Biochemist: The target is an endonuclease domain-containing protein from Alphaproteobacteria: MTPQEVELWVQLKYLNRHGHHFRRQVAIDGYIVDFAEFGQKLIIEVDGSQHGFAKGEASDRIRDAYFFEAGFRVLRFWNNEVDRNMDGVFDTVLAALPPSGAPGSRPGSPPSPQRGKD

The starting antibody Fv, numbered sequentially along its heavy (H:) and light (L:) chains, is: VH: QVQLVQSGAEVKKPGASVKVSCKASGYTFTDYYMHWVRQAPGQGLEWMGYIRTYLGKGKYHQNFKDRVTMTRDTSISTAYMELSRLRSDDTAVYYCARSLERQSPFKGMAYWGQGTTVTVSS VL: DIVMSQSPSSLSASVGDRVTITCKSSQSIYYPGFGQNLLAWYQQKPGKSPKLLIYWASTRASGVPDRFSGSGSGTDFTLTISSLQPEDFATYYCQQSFHGYTFGQGTKLEIK

Computed backbone of the complex, before any changes:
């Protein structure tokens, strides 16, 4: 994991303590994604390109289309967003999750045990 | 009928602390962030921070982060802002303001309290 | 901090006039995650709390009259009042909600 992925994972683990089930380095049908929360069908990607190069964008477009057809939402952040505006990244992720009372725990509830992997 | 009702005016000496309350009604308190904004006499608006009422986790502007604490009590739908080590230039009207969008600060502040005047004088 | 600079600091206008207020940020406030510029406009009358007019640069908040419009992108933003009404004399603030949530210094709109 890149340093930016490590820092974002700290935030996602905090959300796991509040009833969410984010996982890292997740294999989905031959793709490996940085983070996923299957209950909400949410994928989070941290892209290493910080210079805006278009290389790999066609491959990313095919991959994103596949996940969209499978019912996933993909949130994509650049490394410099994570480095310079982690609070904004965290707020974007939180806004993509359901409000209180959705499947999972309420604010302040103990984290649920995860089966198998972390 | 979203309402934000703030505590009354305060007069403080330099070096003291002030804690302003903001009681919310007409909506689900934990679904929206609460911001705090102040305005010195004759001056513009200054953002101080917000609290994510769902999590109880605040974000503070750098100018205040060493002196401000933002908390909430979900059982009474009330947000609090405490500012310590007061100086005369902390004299201002302090507003609470609820975010427009559920669990998100990105669409601005749609509902505002009436303001609390804090006067710091020796 | 992202500095928000408004221009002009004050202006006088007559009822019926078209008024334009500008706001410039010290860096881009375009957020790719939403495809939006995270800029809001507020109106404040003396002795009153601010009122949200516009968010995401160009979207009017509920109940805001059509004569208020916002435009711009990146670093340069404009609030336009197409036909000024007596109740529009107030101070106007822009605010970025990208990082640090800073306000512009305000633009006072006075009756001529």
């Amino acid at each position: 994991m890149t340093p930016q992925e490590v820092e974002l994972w700290v935030q996602l683990k905090y959300l796991n303590r509040h009833g969410h089930h984010f996982r890292r380095q997740v294999a989905i049908d031959g793709y490996i994604v940085d983070f996923a929360e299957f209950g909400q069908k949410l994928i989070i990607e941290v892209d290493g390109s910080q210079h805006g190069f278009a290389k790999g964008e066609a491959s990313d477009r095919i991959r994103d289309a596949y996940f969209f057809e499978a019912g996933f939402r993909v949130l994509r952040f650049w490394n410099n967003e994570v480095d310079r505006n982690m609070d904004g990244v965290f707020d974007t992720v939180l806004a993509a999750l359901p409000p209180s009372g959705a499947p999972g725990s309420r604010p302040g509830s103990p984290p649920s045990p995860q089966r198998g992997k972390d | 009928q979203v309402q934000l009702v703030q505590s009354g005016a305060e007069v403080k000496k330099p070096g003291a602390s002030v804690k302003v309350s903001c009681k919310a009604s007409g909506y689900t308190f934990t679904d929206y962030y609460m911001h705090w904004v102040r305005q010195a006499p004759g001056q513009g608006l200054e953002w101080m921070g917000y609290i994510r009422t769902y999590l109880g986790k605040g974000k503070y502007h750098q100018n205040f982060k060493d002196r401000v604490t933002m908390t909430r009590d979900t059982s009474i739908s009330t947000a609090y802002m405490e500012l310590s080590r007061l100086r005369s230039d902390d004299t201002a009207v302090y507003y609470c303001a609820r975010s427009l969008e559920r669990q998100s600060p990105f669409k601005g502040m749609a509902y505002w309290g009436q303001g609390t005047t804090v006067t710091v004088s020796s | 901090d992202i500095v928000m600079s408004q221009s002009p600091s004050s202006l006088s206008a007559s009822v019926g006039d078209r008024v334009t207020i500008t706001c410039k940020s010290s860096q881009s406030i375009y957020y790719p995650g939403f495809g939006q510029n995270l800029l809001a406009w507020y109106q404040q009358k003396p002795g009153k709390s601010p009122k949200l007019l516009i968010y995401w640069a160009s979207t009017r908040a509920s109940g805001v009259p059509d004569r208020f419009s916002g435009s711009g992108s990146g670093t340069d933003f404009t609030l336009t009042i197409s036909s000024l009404q007596p109740e529009d004399f107030a101070t106007y603030y822009c605010q970025q909600s990208f990082h640090g949530y800073t306000f512009g210094q305000g633009t006072k709109l006075e009756i001529k």

Structural biologist: All structures and binding outcomes here are computed predictions, with no measurements behind them.

Biochemist: What does the first trial, H:L55W+H:F106M+L:Y31H, do?

Structural biologist: Predicted affinity decreases sharply. In the starting design, H:Leu55 in CDR-H2 rests against target Tyr14, His18 and Phe90, while H:Phe106 in CDR-H3 covers target Gly88 and Asp91. L:Tyr31 in CDR-L1 hydrogen-bonds to target Thr92 and the Gly88 backbone. The variant cannot be placed reliably, and no single change can be blamed. The start remains the baseline.

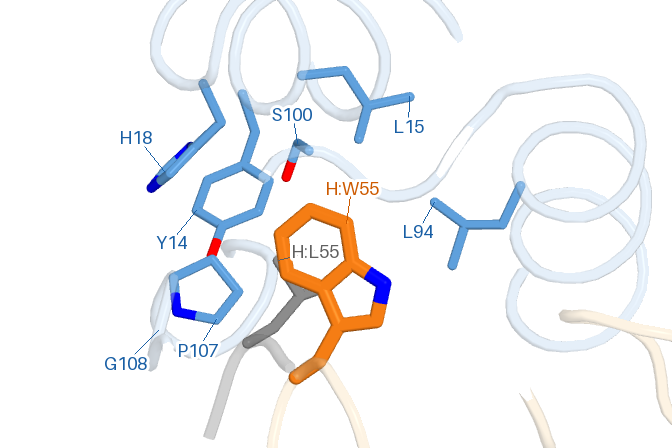
H:L55W near target Tyr14, His18 and Leu94, with the old side chain gray, the new one orange and target residues blue. In every panel, a dashed line is a polar contact in that particular model; a bond that most other predictions lack is treated as absent in the text.

Biochemist: What about H:Y50I, in CDR-H2?

Structural biologist: It is predicted to bind much more weakly. H:Tyr50 hydrogen-bonds to target Asp91, which an isoleucine side chain cannot do. That loss may explain the result, though there is no dependable model of the new complex.

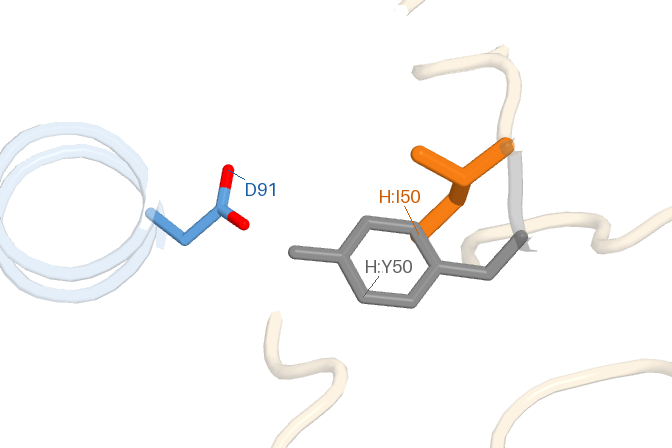
H:Y50I beside target Asp91.

Biochemist: And H:D31G+H:Y54V+L:H99N?

Structural biologist: The modelled interaction gets much stronger, and this becomes the baseline. In CDR-H1, H:Asp31 only grazes target Pro99 and Ser100, and glycine makes no lasting contact. In CDR-H2, H:Tyr54 lies against target Leu94 and Ser100, while the smaller valine keeps just Ser100. In CDR-L3, L:His99 skims target Arg84 and Asn85, whereas asparagine settles against Asn85.

Elsewhere, H:Gln103 gains a hydrogen bond to the backbone of target Leu94, H:Lys57 reaches target Phe90, and H:Lys59 loses its salt bridge to target Asp87. Smaller side chains may let the loops seat better, but their contributions cannot be separated.

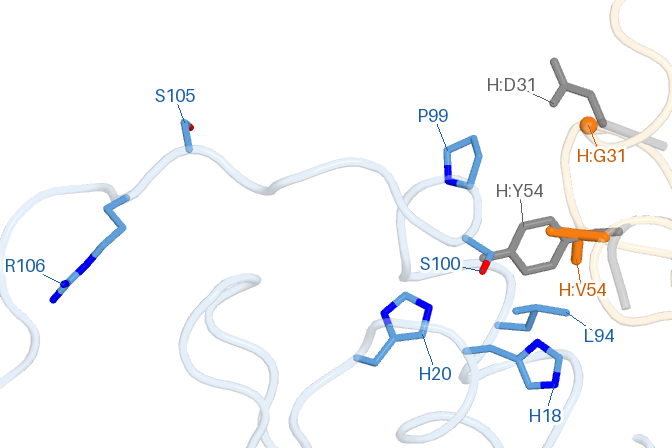
H:Y54V and H:D31G with target Leu94, Pro99 and Ser100.

Biochemist: How does H:F106N fare?

Structural biologist: It is a far poorer predicted binder. The baseline's ring lies across target Gly88, Asp91 and Thr92. Small, polar asparagine probably cannot cover that stretch of helix, although its own position is uncertain.

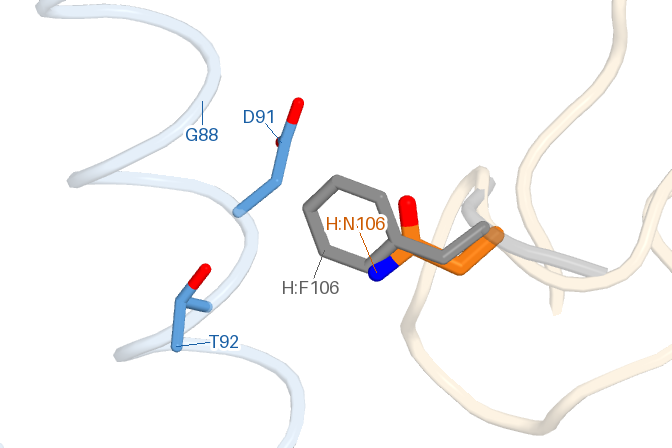
H:F106N overlaid on the baseline pose, with target Gly88, Asp91 and Thr92.

Biochemist: What happens with L:P32R, in CDR-L1?

Structural biologist: Predicted affinity increases, so the change joins the baseline. Proline has no consistent contact with the target. Arginine hydrogen-bonds to the backbone of target Arg76, leans on Trp78 and forms a salt bridge with Glu81. Its length and positive charge appear to suit this aromatic and acidic patch.

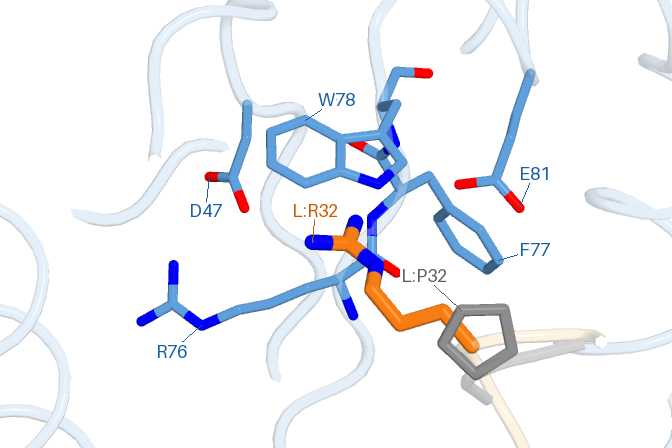
L:P32R with target Arg76, Trp78 and Glu81.

Biochemist: And H:Y50K?

Structural biologist: The modelled interaction gets weaker. Lysine trades the tyrosine's hydrogen bond to target Asp91 for salt bridges with Asp87 and Asp91. Those contacts look favorable and do not explain the drop; perhaps they fail to repay the cost of stripping water from the charges.

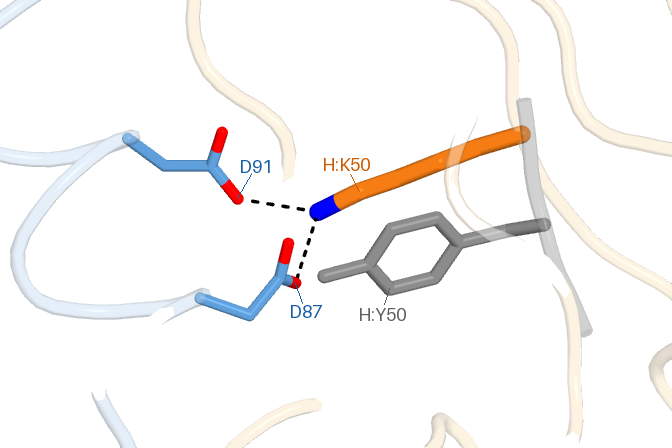
H:Y50K with target Asp87 and Asp91.

Biochemist: What does H:L55S do?

Structural biologist: It is predicted to weaken binding greatly. In the baseline, the leucine nestles among target Tyr14, His18, Phe90 and Leu94. Serine yields no trustworthy pose, and is probably too short and polar for this largely hydrophobic patch.

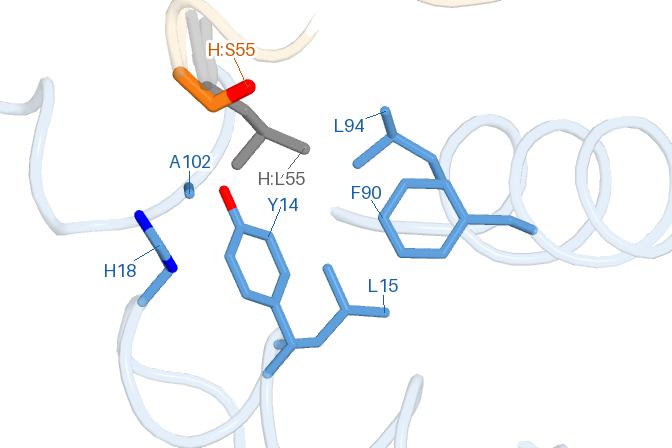
H:L55S overlaid on the baseline pose, with target Tyr14, His18, Phe90 and Leu94.

Biochemist: How about H:Q103M, in CDR-H3?

Structural biologist: Predicted affinity decreases steeply. Glutamine both touches target Leu94 and hydrogen-bonds to its backbone, while methionine keeps only the packing. The binder shifts, with L:Phe98 now pressing on target Asn85 and L:Asn99 hydrogen-bonding to the backbone of target Arg84. These gains apparently cannot replace the amide's bond.

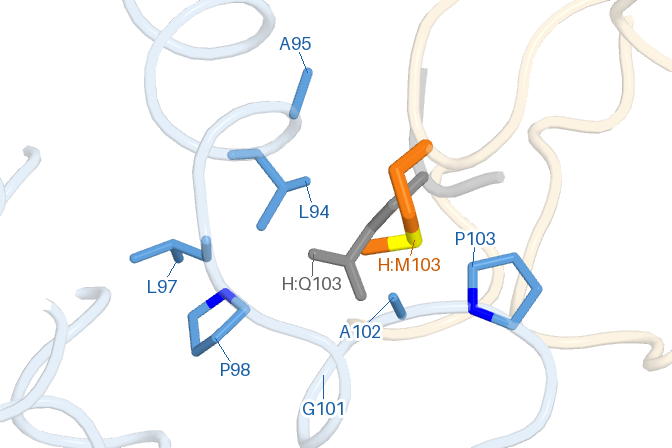
H:Q103M with target Leu94, Ala95, Leu97 and Pro98.

Biochemist: What comes of H:R102E+L:Y31D+L:R32Q?

Structural biologist: That variant is predicted to bind far more weakly. In the baseline, H:Arg102 of CDR-H3 rests on target Pro99, L:Tyr31 hydrogen-bonds to target Thr92, and L:Arg32 engages target Arg76, Trp78 and Glu81. The new contacts cannot be assigned. All three changes make the binder more negative, which plausibly clashes with an acidic site, but this trial isolates none of them.

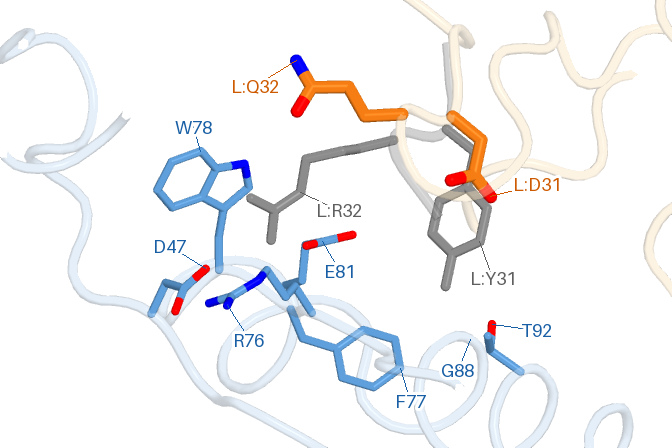
L:Y31D and L:R32Q overlaid on the baseline pose, with target Arg76, Trp78, Glu81 and Thr92.

Biochemist: And H:Y50R?

Structural biologist: The modelled interaction gets much weaker, with no clear bound arrangement. Isoleucine, lysine and arginine all fall short of tyrosine, suggesting that target Asp91 is best met here by a hydroxyl held on a rigid ring. Positive charge seems to be no substitute.

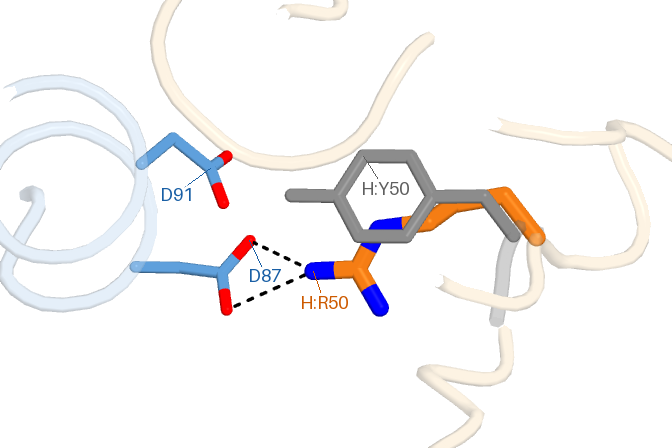
H:Y50R with target Asp87 and Asp91.

Biochemist: What is the effect of H:Q103L?

Structural biologist: It gives a much poorer predicted binder, whose placement is uncertain. Like methionine, leucine has no side-chain group to reproduce glutamine's hydrogen bond to the backbone of target Leu94. Both results suggest that this bond matters.

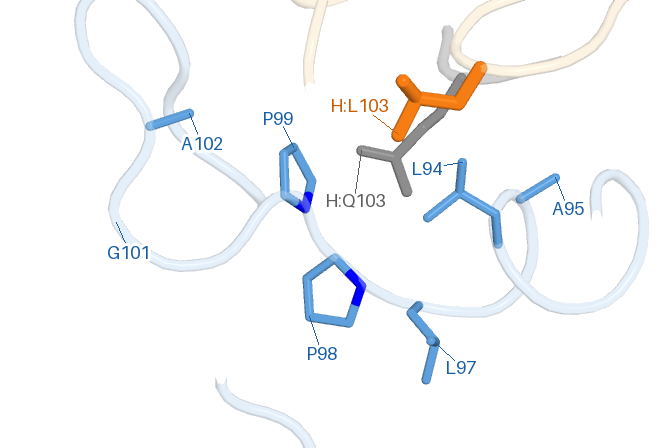
H:Q103L with target Leu94, Ala95 and Leu97.

Biochemist: What about H:R102Q?

Structural biologist: Predicted affinity is essentially unchanged, and the baseline keeps arginine. Either side chain sits against target Pro99, so the positive charge looks dispensable. Neighboring H:Gln103 gains a hydrogen bond to the backbone of target Pro98, without evident benefit.

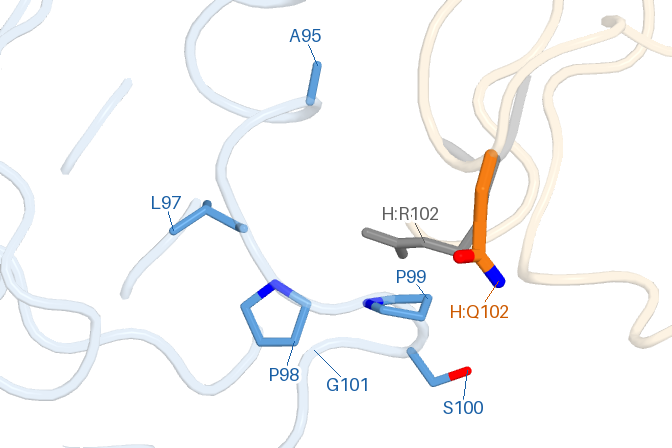
H:R102Q with target Pro98, Pro99 and Ser100.

Biochemist: How does H:P105Y+L:F98Y+L:Y101T turn out?

Structural biologist: The combination is predicted to weaken binding severely. In the baseline, H:Pro105 of CDR-H3 abuts target Asp91. In CDR-L3, the L:Phe98 backbone hydrogen-bonds to target Asn85, and L:Tyr101 just brushes target Asp91. Extra bulk in place of proline could crowd the helix, but with three changes and no reliable structure, the cause stays open.

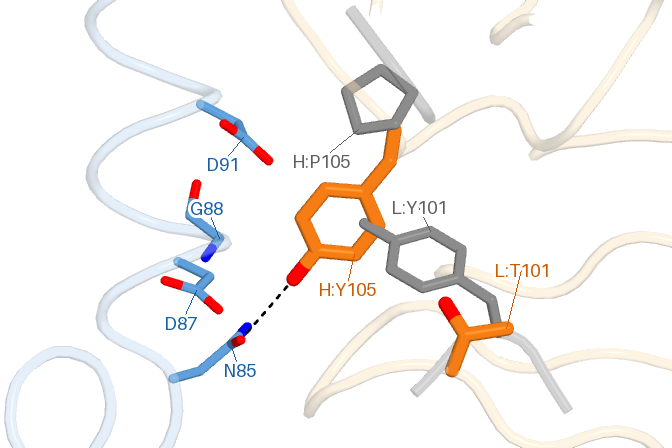
H:P105Y and L:Y101T with target Asn85, Asp87, Gly88 and Asp91.

Biochemist: And H:F106E?

Structural biologist: Predicted affinity decreases greatly. The ring covering target Gly88 and Asp91 gives way to a carboxylate, and no convincing pose emerges. Repulsion from Asp91 may contribute, but neutral asparagine also fares badly, so lost packing is the likelier shared cause.

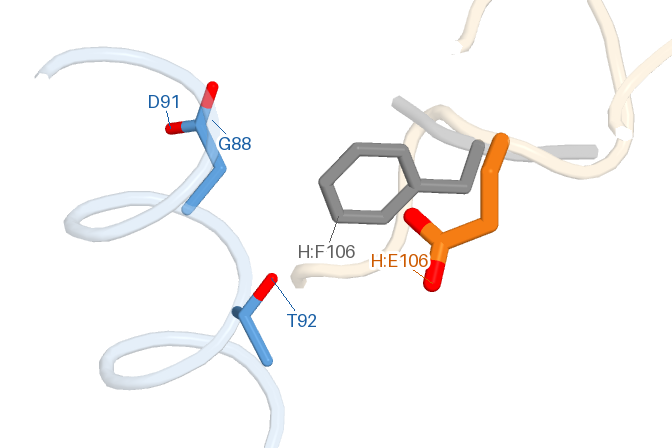
H:F106E overlaid on the baseline pose, with target Gly88, Asp91 and Thr92.

Biochemist: What does H:P105Q do?

Structural biologist: It is predicted to bind much more weakly. Proline fits against target Asp91 and restricts its own loop's backbone. Flexible glutamine may sacrifice both fit and loop shape, though the model is too uncertain to show this.

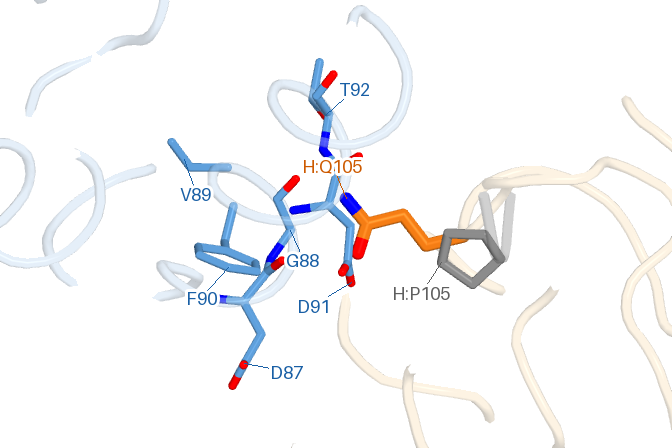
H:P105Q overlaid on the baseline pose, with target Asp87, Gly88 and Asp91.

Biochemist: How about L:G33N, in CDR-L1?

Structural biologist: This variant is predicted to bind more tightly and becomes the baseline. Glycine makes no persistent contact, whereas asparagine fits against target Leu75 and Thr92 and hydrogen-bonds to the Arg76 backbone. It seems to bridge a target strand and helix. Meanwhile, H:Phe106 exchanges target Gly88 for Thr92, H:Leu55 loses touch with target Leu94, and H:Lys57 leaves target Phe90.

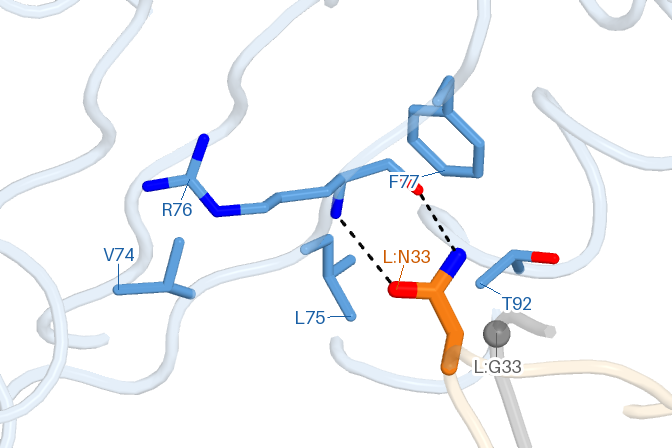
L:G33N with target Leu75, Arg76 and Thr92.

Biochemist: Which design is best overall?

Structural biologist: The one carrying H:D31G+H:Y54V+L:P32R+L:G33N+L:H99N, a far better predicted binder than the start: VH: QVQLVQSGAEVKKPGASVKVSCKASGYTFTGYYMHWVRQAPGQGLEWMGYIRTVLGKGKYHQNFKDRVTMTRDTSISTAYMELSRLRSDDTAVYYCARSLERQSPFKGMAYWGQGTTVTVSS VL: DIVMSQSPSSLSASVGDRVTITCKSSQSIYYRNFGQNLLAWYQQKPGKSPKLLIYWASTRASGVPDRFSGSGSGTDFTLTISSLQPEDFATYYCQQSFNGYTFGQGTKLEIK

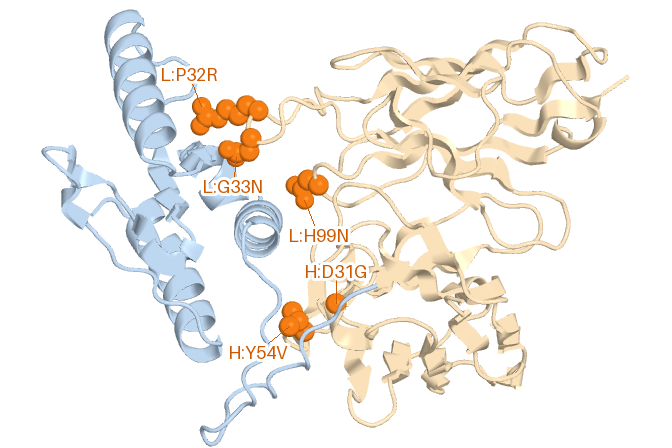
The whole final complex, with the target pale blue, the binder pale orange and side chains that differ from the start as orange spheres.

Biochemist: So what does this target want from a binder?

Structural biologist: The predictions favor a close fit around the helix bearing target Asp91. H:Tyr33 and H:Tyr50 hydrogen-bond to that aspartate, H:Arg52 forms salt bridges with it and target Asp87, and the rings of H:Pro105 and H:Phe106 lie against it. Nearby, they favor hydrophobic H:Leu55 against target Tyr14, His18 and Phe90, and an amide at H:Gln103, which in the final design bonds to the backbones of target Leu94 and Leu97.

In the light chain, L:Tyr31 hydrogen-bonds to target Thr92, and the predictions reward reaching the adjacent strand. That means a small amide at L:Asn33 and a long, positive side chain at L:Arg32, whose salt bridge in the final model is with target Asp47.

The charge on H:Arg102 appears optional. The predictions disfavor aliphatic or positive replacements for H:Tyr50, polar ones for H:Leu55, H:Pro105 or H:Phe106, and hydrophobic ones for H:Gln103. Added negative charge facing this acidic site is probably also best avoided.